Substitutions in a minibinder against an Apea-like HEPN domain-containing protein

The binder covered a mostly helical surface of an Apea-like HEPN domain-containing protein from Gammaproteobacteria, where leucines, isoleucines and phenylalanines formed a patch bordered by charged residues.

Target sequence: MTLLCSLIEFLESSYQGKKYRYCKDRDLQENEYNKSKQCFVEFLTTRKPFSDKFTADEALEFYSSIRCGLLHEASTKNGWKIWAKSDSGEDIISQQAKTVYRDDFELAVKAYIKAYGNKLTQDKRLQEAFIRKFDALCE

Starting binder, with 69 residues and two helices: MKRIKNPEKHIRYLKKLKERFRRERKSSGRNDDDDSDVEDLMSEFIKAVKRFFKVLKKEERKKRKKKKN

Computed backbone of the complex, before any changes:
């Protein structure tokens, strides 16, 4: 689950065409971001298929109890659990059960990447965002 | 913004990132199943980027043919 969290931030920053920079808000340049939380919440609440499954509260809880717990404490927080698969195979998250379903999550990321790839060949704004980020990264 | 400065460099960056995910999975003494498919997801992303670069190359060739006419 830890590496999936890293991949999500990469996917959303690629969608936005932004590069991470460790700095204060006043030092941020155009097309940079310094807050991973906002990146995660934006992805989970706006990108299909995640936007069909996450409320804003669930996205905030995922960030604090799953992503930050795994990154900083090597463990989930606040009684949250990681299971392999939900009964439907597509729930991804249950706030009532305090559970994230790893295999559901991976399937959803794969679906997102396929949709992103199709959109990337057609959407001029997304193409510009990709080029902007990766030209900056490869300087 | 319409042109890629160095598409081979972009692909190399993405392949290095995929390899980093693979190494981090191997060095983890924790649940291997938890992170087993992230390398495959990066492969899907790289395939998507390669498709995009092919589309850009085709569009660039079409522009050159129009300019010659």

All structures and outcomes here were predicted by computer, and none was measured. Each round made substitutions in the best design so far, called the parent.

Round 1. With Phe21 to Ser and Phe52 to Ile, the binder's predicted hold on the target was far weaker. In the parent, Phe21 lay against target Leu3, Ser6 and Leu7, and Phe52 against target Leu120, Gln127, Phe130 and Ile131. The variant could not be placed reliably, perhaps because two aromatic anchors went at once.

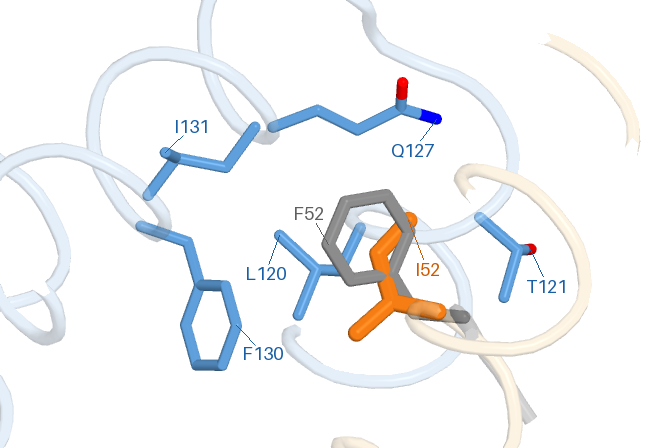
Phe52 to Ile near target Leu120, Phe130 and Ile131, with the old side chain gray, the new one orange and target residues blue. Throughout, dashed lines are the polar contacts of just the one model drawn; the text follows the consensus of the predictions, so the two can differ.

Round 2. Calculations indicated that Glu24 to Arg, Asp33 to Glu and Asp35 to Asn were together about neutral toward complex formation. Arg24 still met target Leu3, and Glu33 only grazed the surface. Asn35 lost the aspartate's hydrogen bonds to the backbone of target Met1, Thr2 and Leu3, at no evident net cost. The parent stayed.

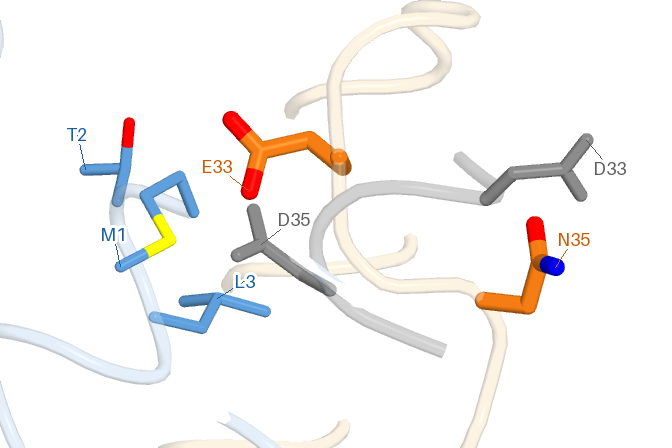
Asp35 to Asn and Asp33 to Glu near target Met1, Thr2 and Leu3, with the old binder overlaid on the new pose.

Round 3. Phe21 to Ile with Asp35 to Leu rendered the binder less potent in predicted binding. Ile21 merely brushed target Leu3, Leu35 made no lasting contact, and binder Met42 came off target Leu7. Since round 2 had tolerated losing the Asp35 hydrogen bonds, the missing ring was the likelier cause.

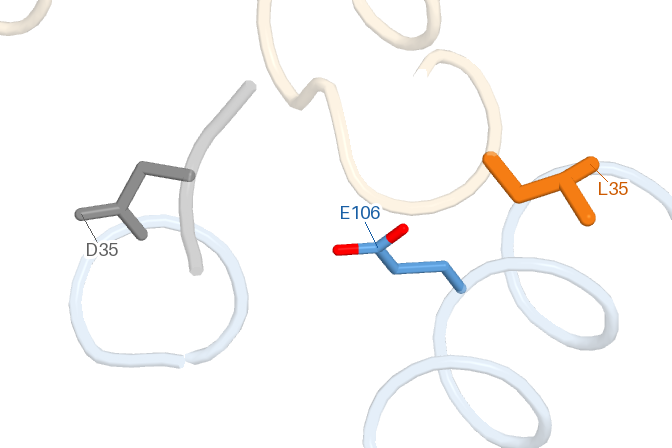
Asp35 to Leu near target Glu106, with the old binder overlaid on the new pose.

Round 4. In the variant with Lys2 to Gln, Asp32 to Gly and Asp37 to Gly, the modelled hold was stronger. Gln2, in the opening loop, reached target Ile131, while position 32 stayed out of contact. Gly37 removed a negative charge beside target Glu106, plausibly easing repulsion, though no substitution was tested alone. This became the parent.

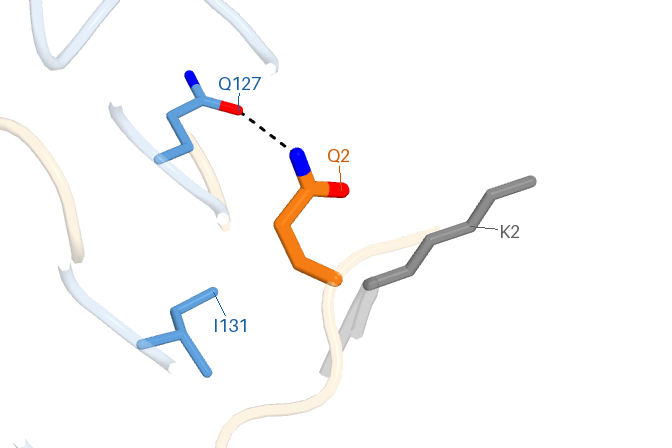
Lys2 to Gln near target Gln127 and Ile131.

Round 5. Calculations indicated that Asp34 to Ser with Phe52 to Asp disfavored complex formation. Asp52 hydrogen bonded to target Gln127 but lost target Phe130 and Ile131, and Ser34 gave up hydrogen bonds to target Met1. A small, charged side chain was probably a poor replacement for a ring on that greasy patch.

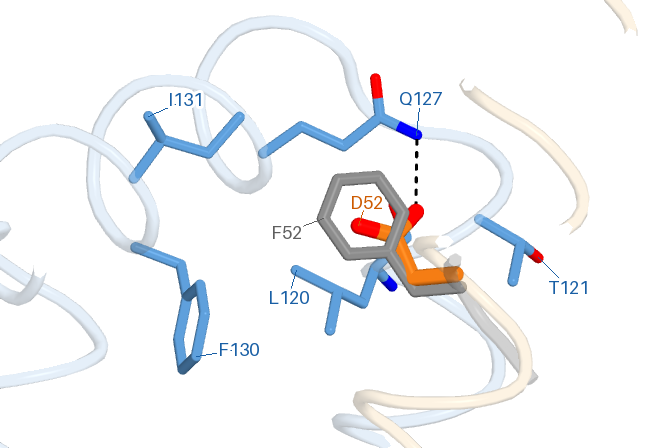
Phe52 to Asp near target Leu120, Gln127, Phe130 and Ile131.

Round 6. Asp34 to Leu with Met42 to Trp left predicted binding potency about the same. Leu34 kept a backbone hydrogen bond to target Met1 and added packing with target Ile82 and Arg102. Trp42 rested on target Leu7 and Phe10, which methionine had only skimmed. Losses elsewhere, including binder Lys5's salt bridge to target Glu139, may have offset this, and the parent was retained.

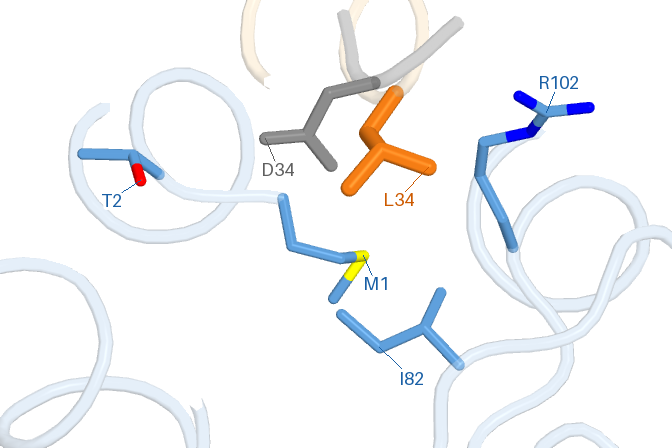
Asp34 to Leu near target Met1, Ile82 and Arg102.

Round 7. With Asp34 to Ser and Glu44 to Leu, the computed hold was essentially unchanged, and neither was kept. Leu44 extended the glutamate's contact with target Lys110 to Ile113 and Lys114, while Ser34 traded target Met1 for Arg102. Tolerance of Ser34 here pointed to Asp52 as the problem in round 5.

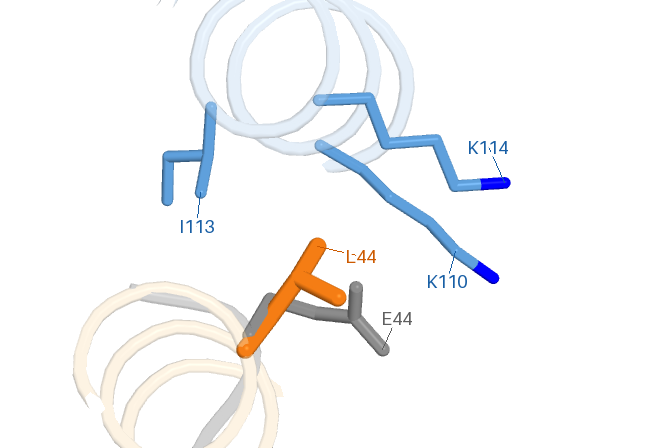
Glu44 to Leu near target Lys110, Ile113 and Lys114.

Round 8. Lys5 to Tyr, Val38 to Tyr and Leu41 to Asp were calculated to strongly disfavor complex formation. Tyr5 lost the salt bridge to target Glu139, and Tyr38 lost target Leu4. Leu41 had nestled among target Leu7, Val109, Lys110 and Ile113. Aspartate put a charge into that largely nonpolar site, close to target Glu106, which probably contributed.

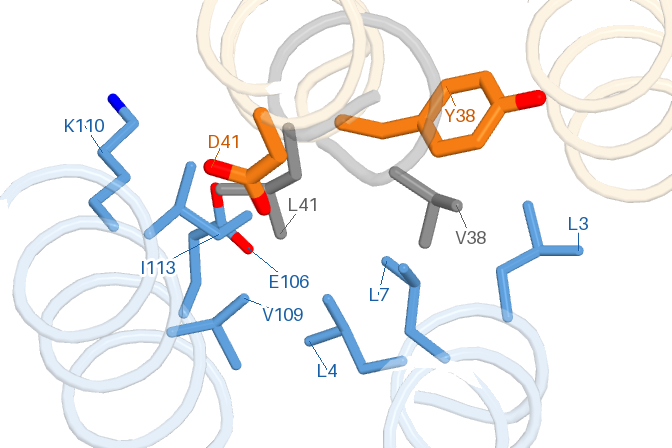
Leu41 to Asp and Val38 to Tyr near target Leu3, Leu7, Glu106, Val109 and Ile113.

Round 9. Tyr13 to Ile, Glu44 to Tyr and Val49 to Phe rendered the binder far less potent in modelled binding. Ile13 still met target Phe134 and Leu137, Tyr44 hydrogen bonded to target Lys110, and Phe49 stayed on target Phe130. Binder Lys5 and His10 lost contacts near the target's C-terminus, but the contacts did not explain so large a drop.

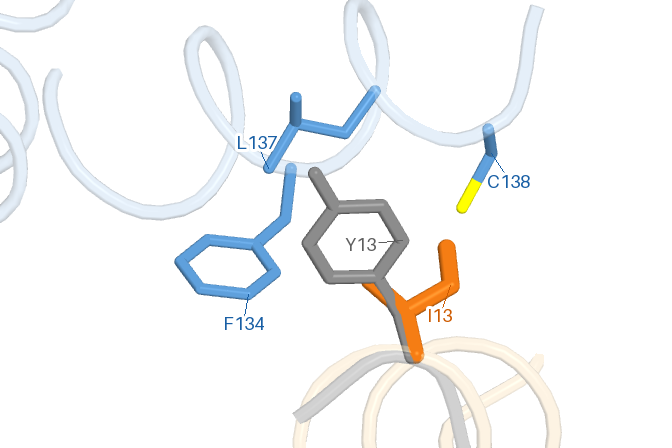
Tyr13 to Ile near target Phe134, Leu137 and Cys138.

Round 10. In the variant with Asp33 to Trp, Asp34 to Ile and Phe52 to Val, the predicted hold was weaker. Trp33 leaned on target Arg102, and Ile34 touched target Met1 without the former hydrogen bonds. Val52 retained only target Leu120, suggesting it was too short to span the patch, and binder Phe45 lost target Phe130.

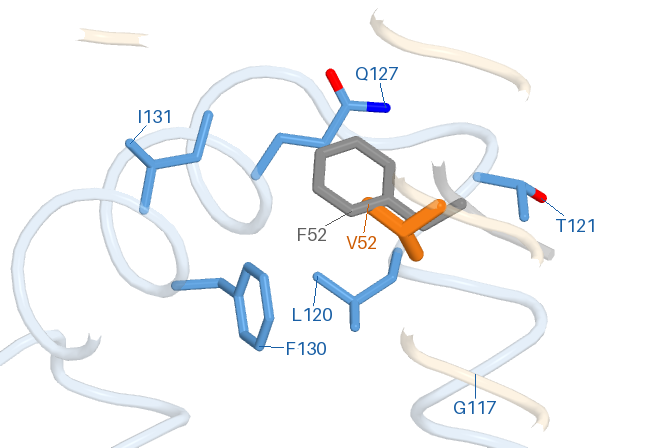
Phe52 to Val near target Leu120, Gln127, Phe130 and Ile131.

Round 11. Calculations indicated that Asp33 to Ser with Asp34 to Leu was roughly neutral, so the parent stood. Ser33 lost a backbone hydrogen bond to target Arg102, and Leu34 exchanged bonds to target Met1 for packing against that arginine. This end of the binder's second helix appeared permissive.

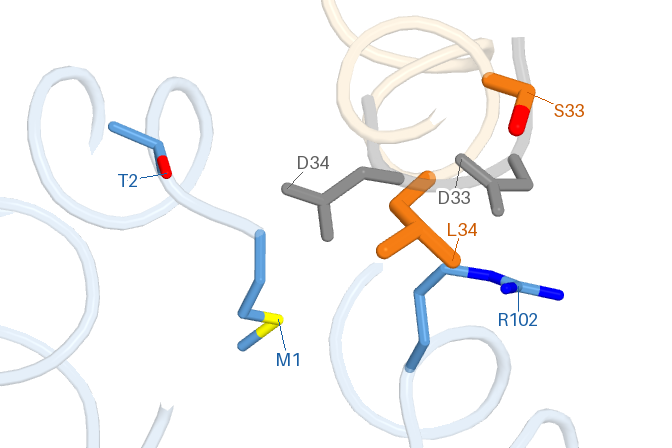
Asp34 to Leu and Asp33 to Ser near target Met1, Thr2 and Arg102.

Round 12. Arg51 to Gln with Phe52 to Lys lowered the expected binding potency. Gln51 lost the hydrogen bond to target Asn118, and Lys52 reached only target Leu120. Either could have mattered, but lysine, like aspartate and valine, failed to cover target Phe130 and Ile131.

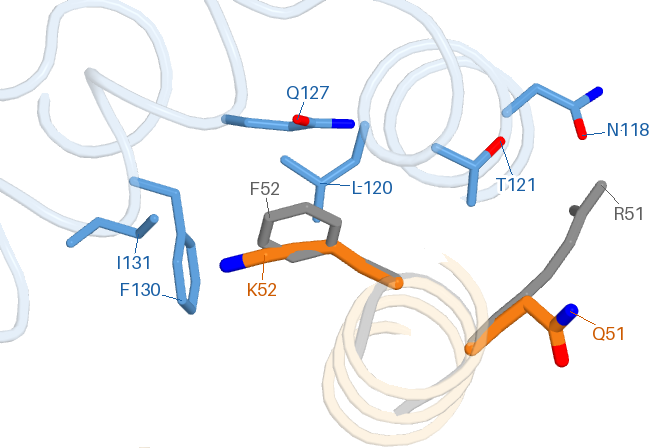
Phe52 to Lys and Arg51 to Gln near target Asn118, Leu120, Phe130 and Ile131.

Round 13. With Ser28 to Arg and Val38 to Ile, the modelled hold was stronger. Arg28 hydrogen bonded to target Thr2, where serine had made no stable contact. Ile38 kept target Leu3 and Leu4 and, being one carbon larger, also reached Leu7. Either added reach could have helped, and both passed into the new parent.

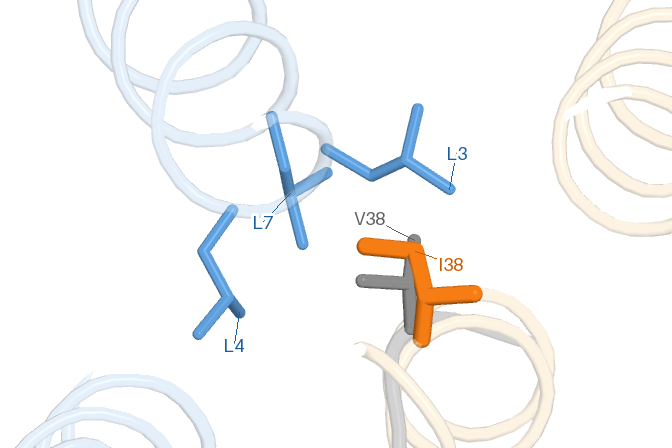
Val38 to Ile near target Leu3, Leu4 and Leu7.

Round 14. Calculations indicated that Met1 to Gln with Ile4 to Pro favored complex formation. Gln1 stayed free of the target, and Pro4 sat on target Ile131 as isoleucine had. Neighboring binder Lys5 gained a backbone hydrogen bond to target Asp135, so proline may have stiffened the loop in a useful shape. Both were carried forward.

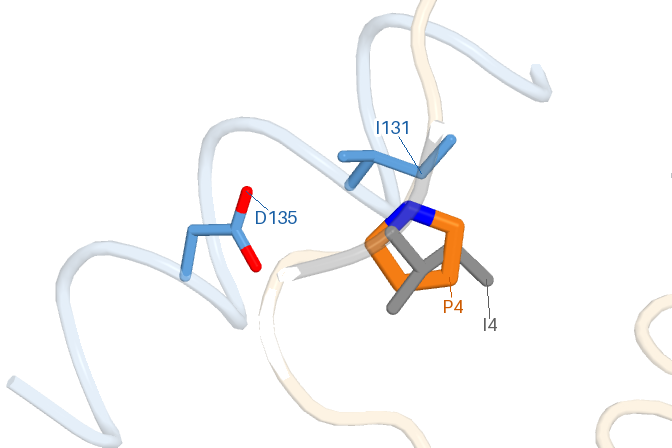
Ile4 to Pro near target Ile131 and Asp135.

Round 15. Tyr13 to Phe with Phe45 to Lys rendered the binder less potent in predicted binding. Phe13 kept the tyrosine's partners and added target Phe10. Phe45 had fitted among target Phe10, Leu11, Ile113, Tyr116 and Phe130, whereas lysine made only glancing contacts. Swapping a ring for a charge in that hydrophobic site was the likelier cause.

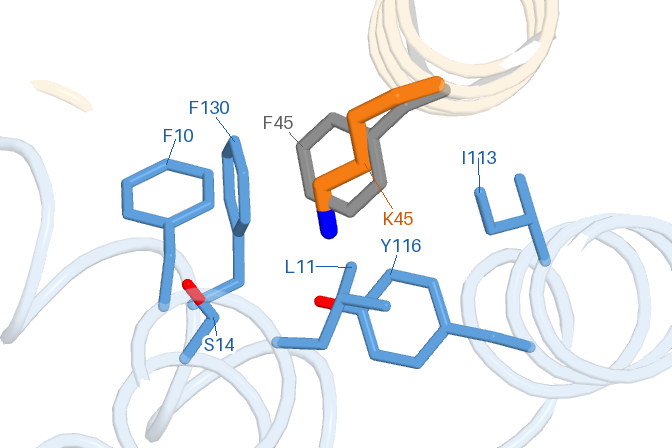
Phe45 to Lys near target Phe10, Leu11, Ile113, Tyr116 and Phe130.

Round 16. In the variant with Asn31 to Asp and Asp33 to Gly, the computed hold was about the same. Neither position engaged the target steadily before or after, which probably explained the indifference. The parent was kept.

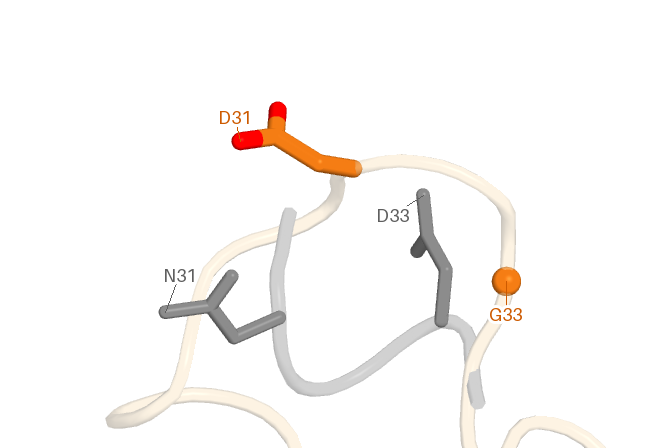
Asp33 to Gly and Asn31 to Asp, with no target residue near enough to draw.

Round 17. Asp34 to Leu with Ala48 to Val was calculated to be about neutral toward complex formation. Leu34 replaced a salt bridge to target Arg102 with a backbone hydrogen bond to target Met1 and contact with target Ile82. Val48 reached target Ile113 and Gly117, where alanine had hardly touched the surface. Gains and losses may have balanced, and neither was adopted.

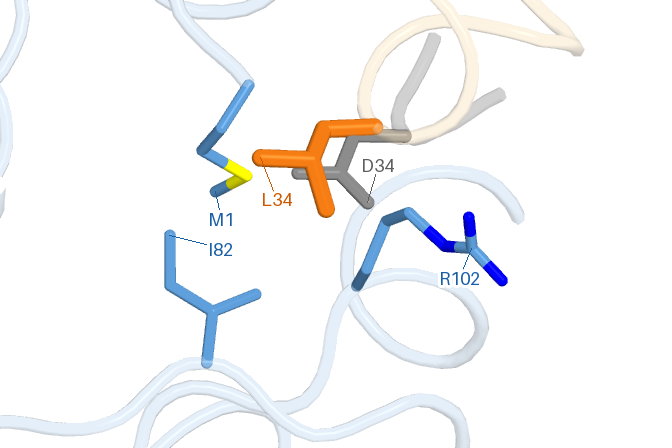
Asp34 to Leu near target Met1, Ile82 and Arg102.

Round 18. Arg3 to Phe, Tyr13 to His and Phe53 to His left predicted binding potency much as it was. Position 3 remained marginal, His13 kept target Leu137 and Cys138 but lost Phe134, and His53 loosened from target Phe130. Binder His10 picked up that last residue, perhaps compensating. The parent remained.

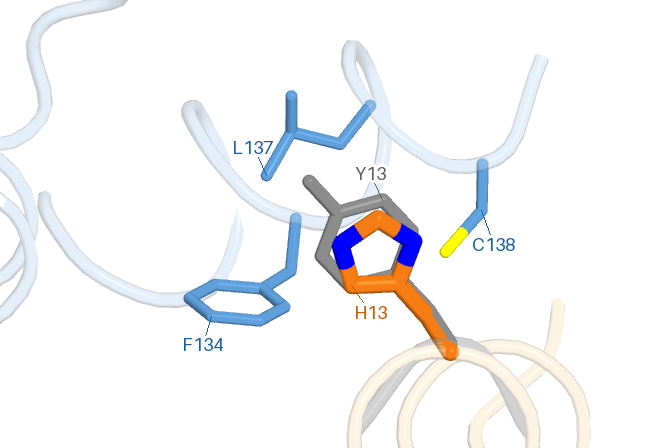
Tyr13 to His near target Phe134, Leu137 and Cys138.

The best design combined the substitutions from rounds 4, 13 and 14. It had a confidently modelled interface and was predicted to bind far better than the start.

Final sequence: QQRPKNPEKHIRYLKKLKERFRRERKSRGRNGDDDSGIEDLMSEFIKAVKRFFKVLKKEERKKRKKKKN

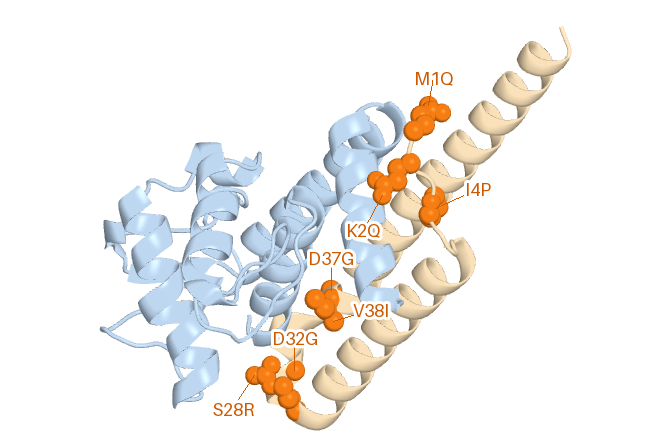
The final complex, with the target pale blue, the binder pale orange and side chains that differ from the start as orange spheres.

Overall, the predictions favored a hydrophobic binder face: Phe21 over target Leu3 and Leu7, Leu41 against target Val109 and Ile113, Phe45 among target Phe10, Tyr116 and Phe130, and Phe52 bridging target Leu120 and Ile131. Every variant with a smaller or charged side chain at one of these positions fared worse, although substitutions always came in groups, so individual roles remained inferences.

Around that core, the predictions favored designs with Ile38 against the target's leucines, Arg28 reaching target Thr2, and Gln2 and Pro4 beside target Ile131. They argued against acidic side chains at binder positions 37 and 41, near target Glu106, and showed little net benefit from extra packing at binder positions 34, 42, 44 and 48.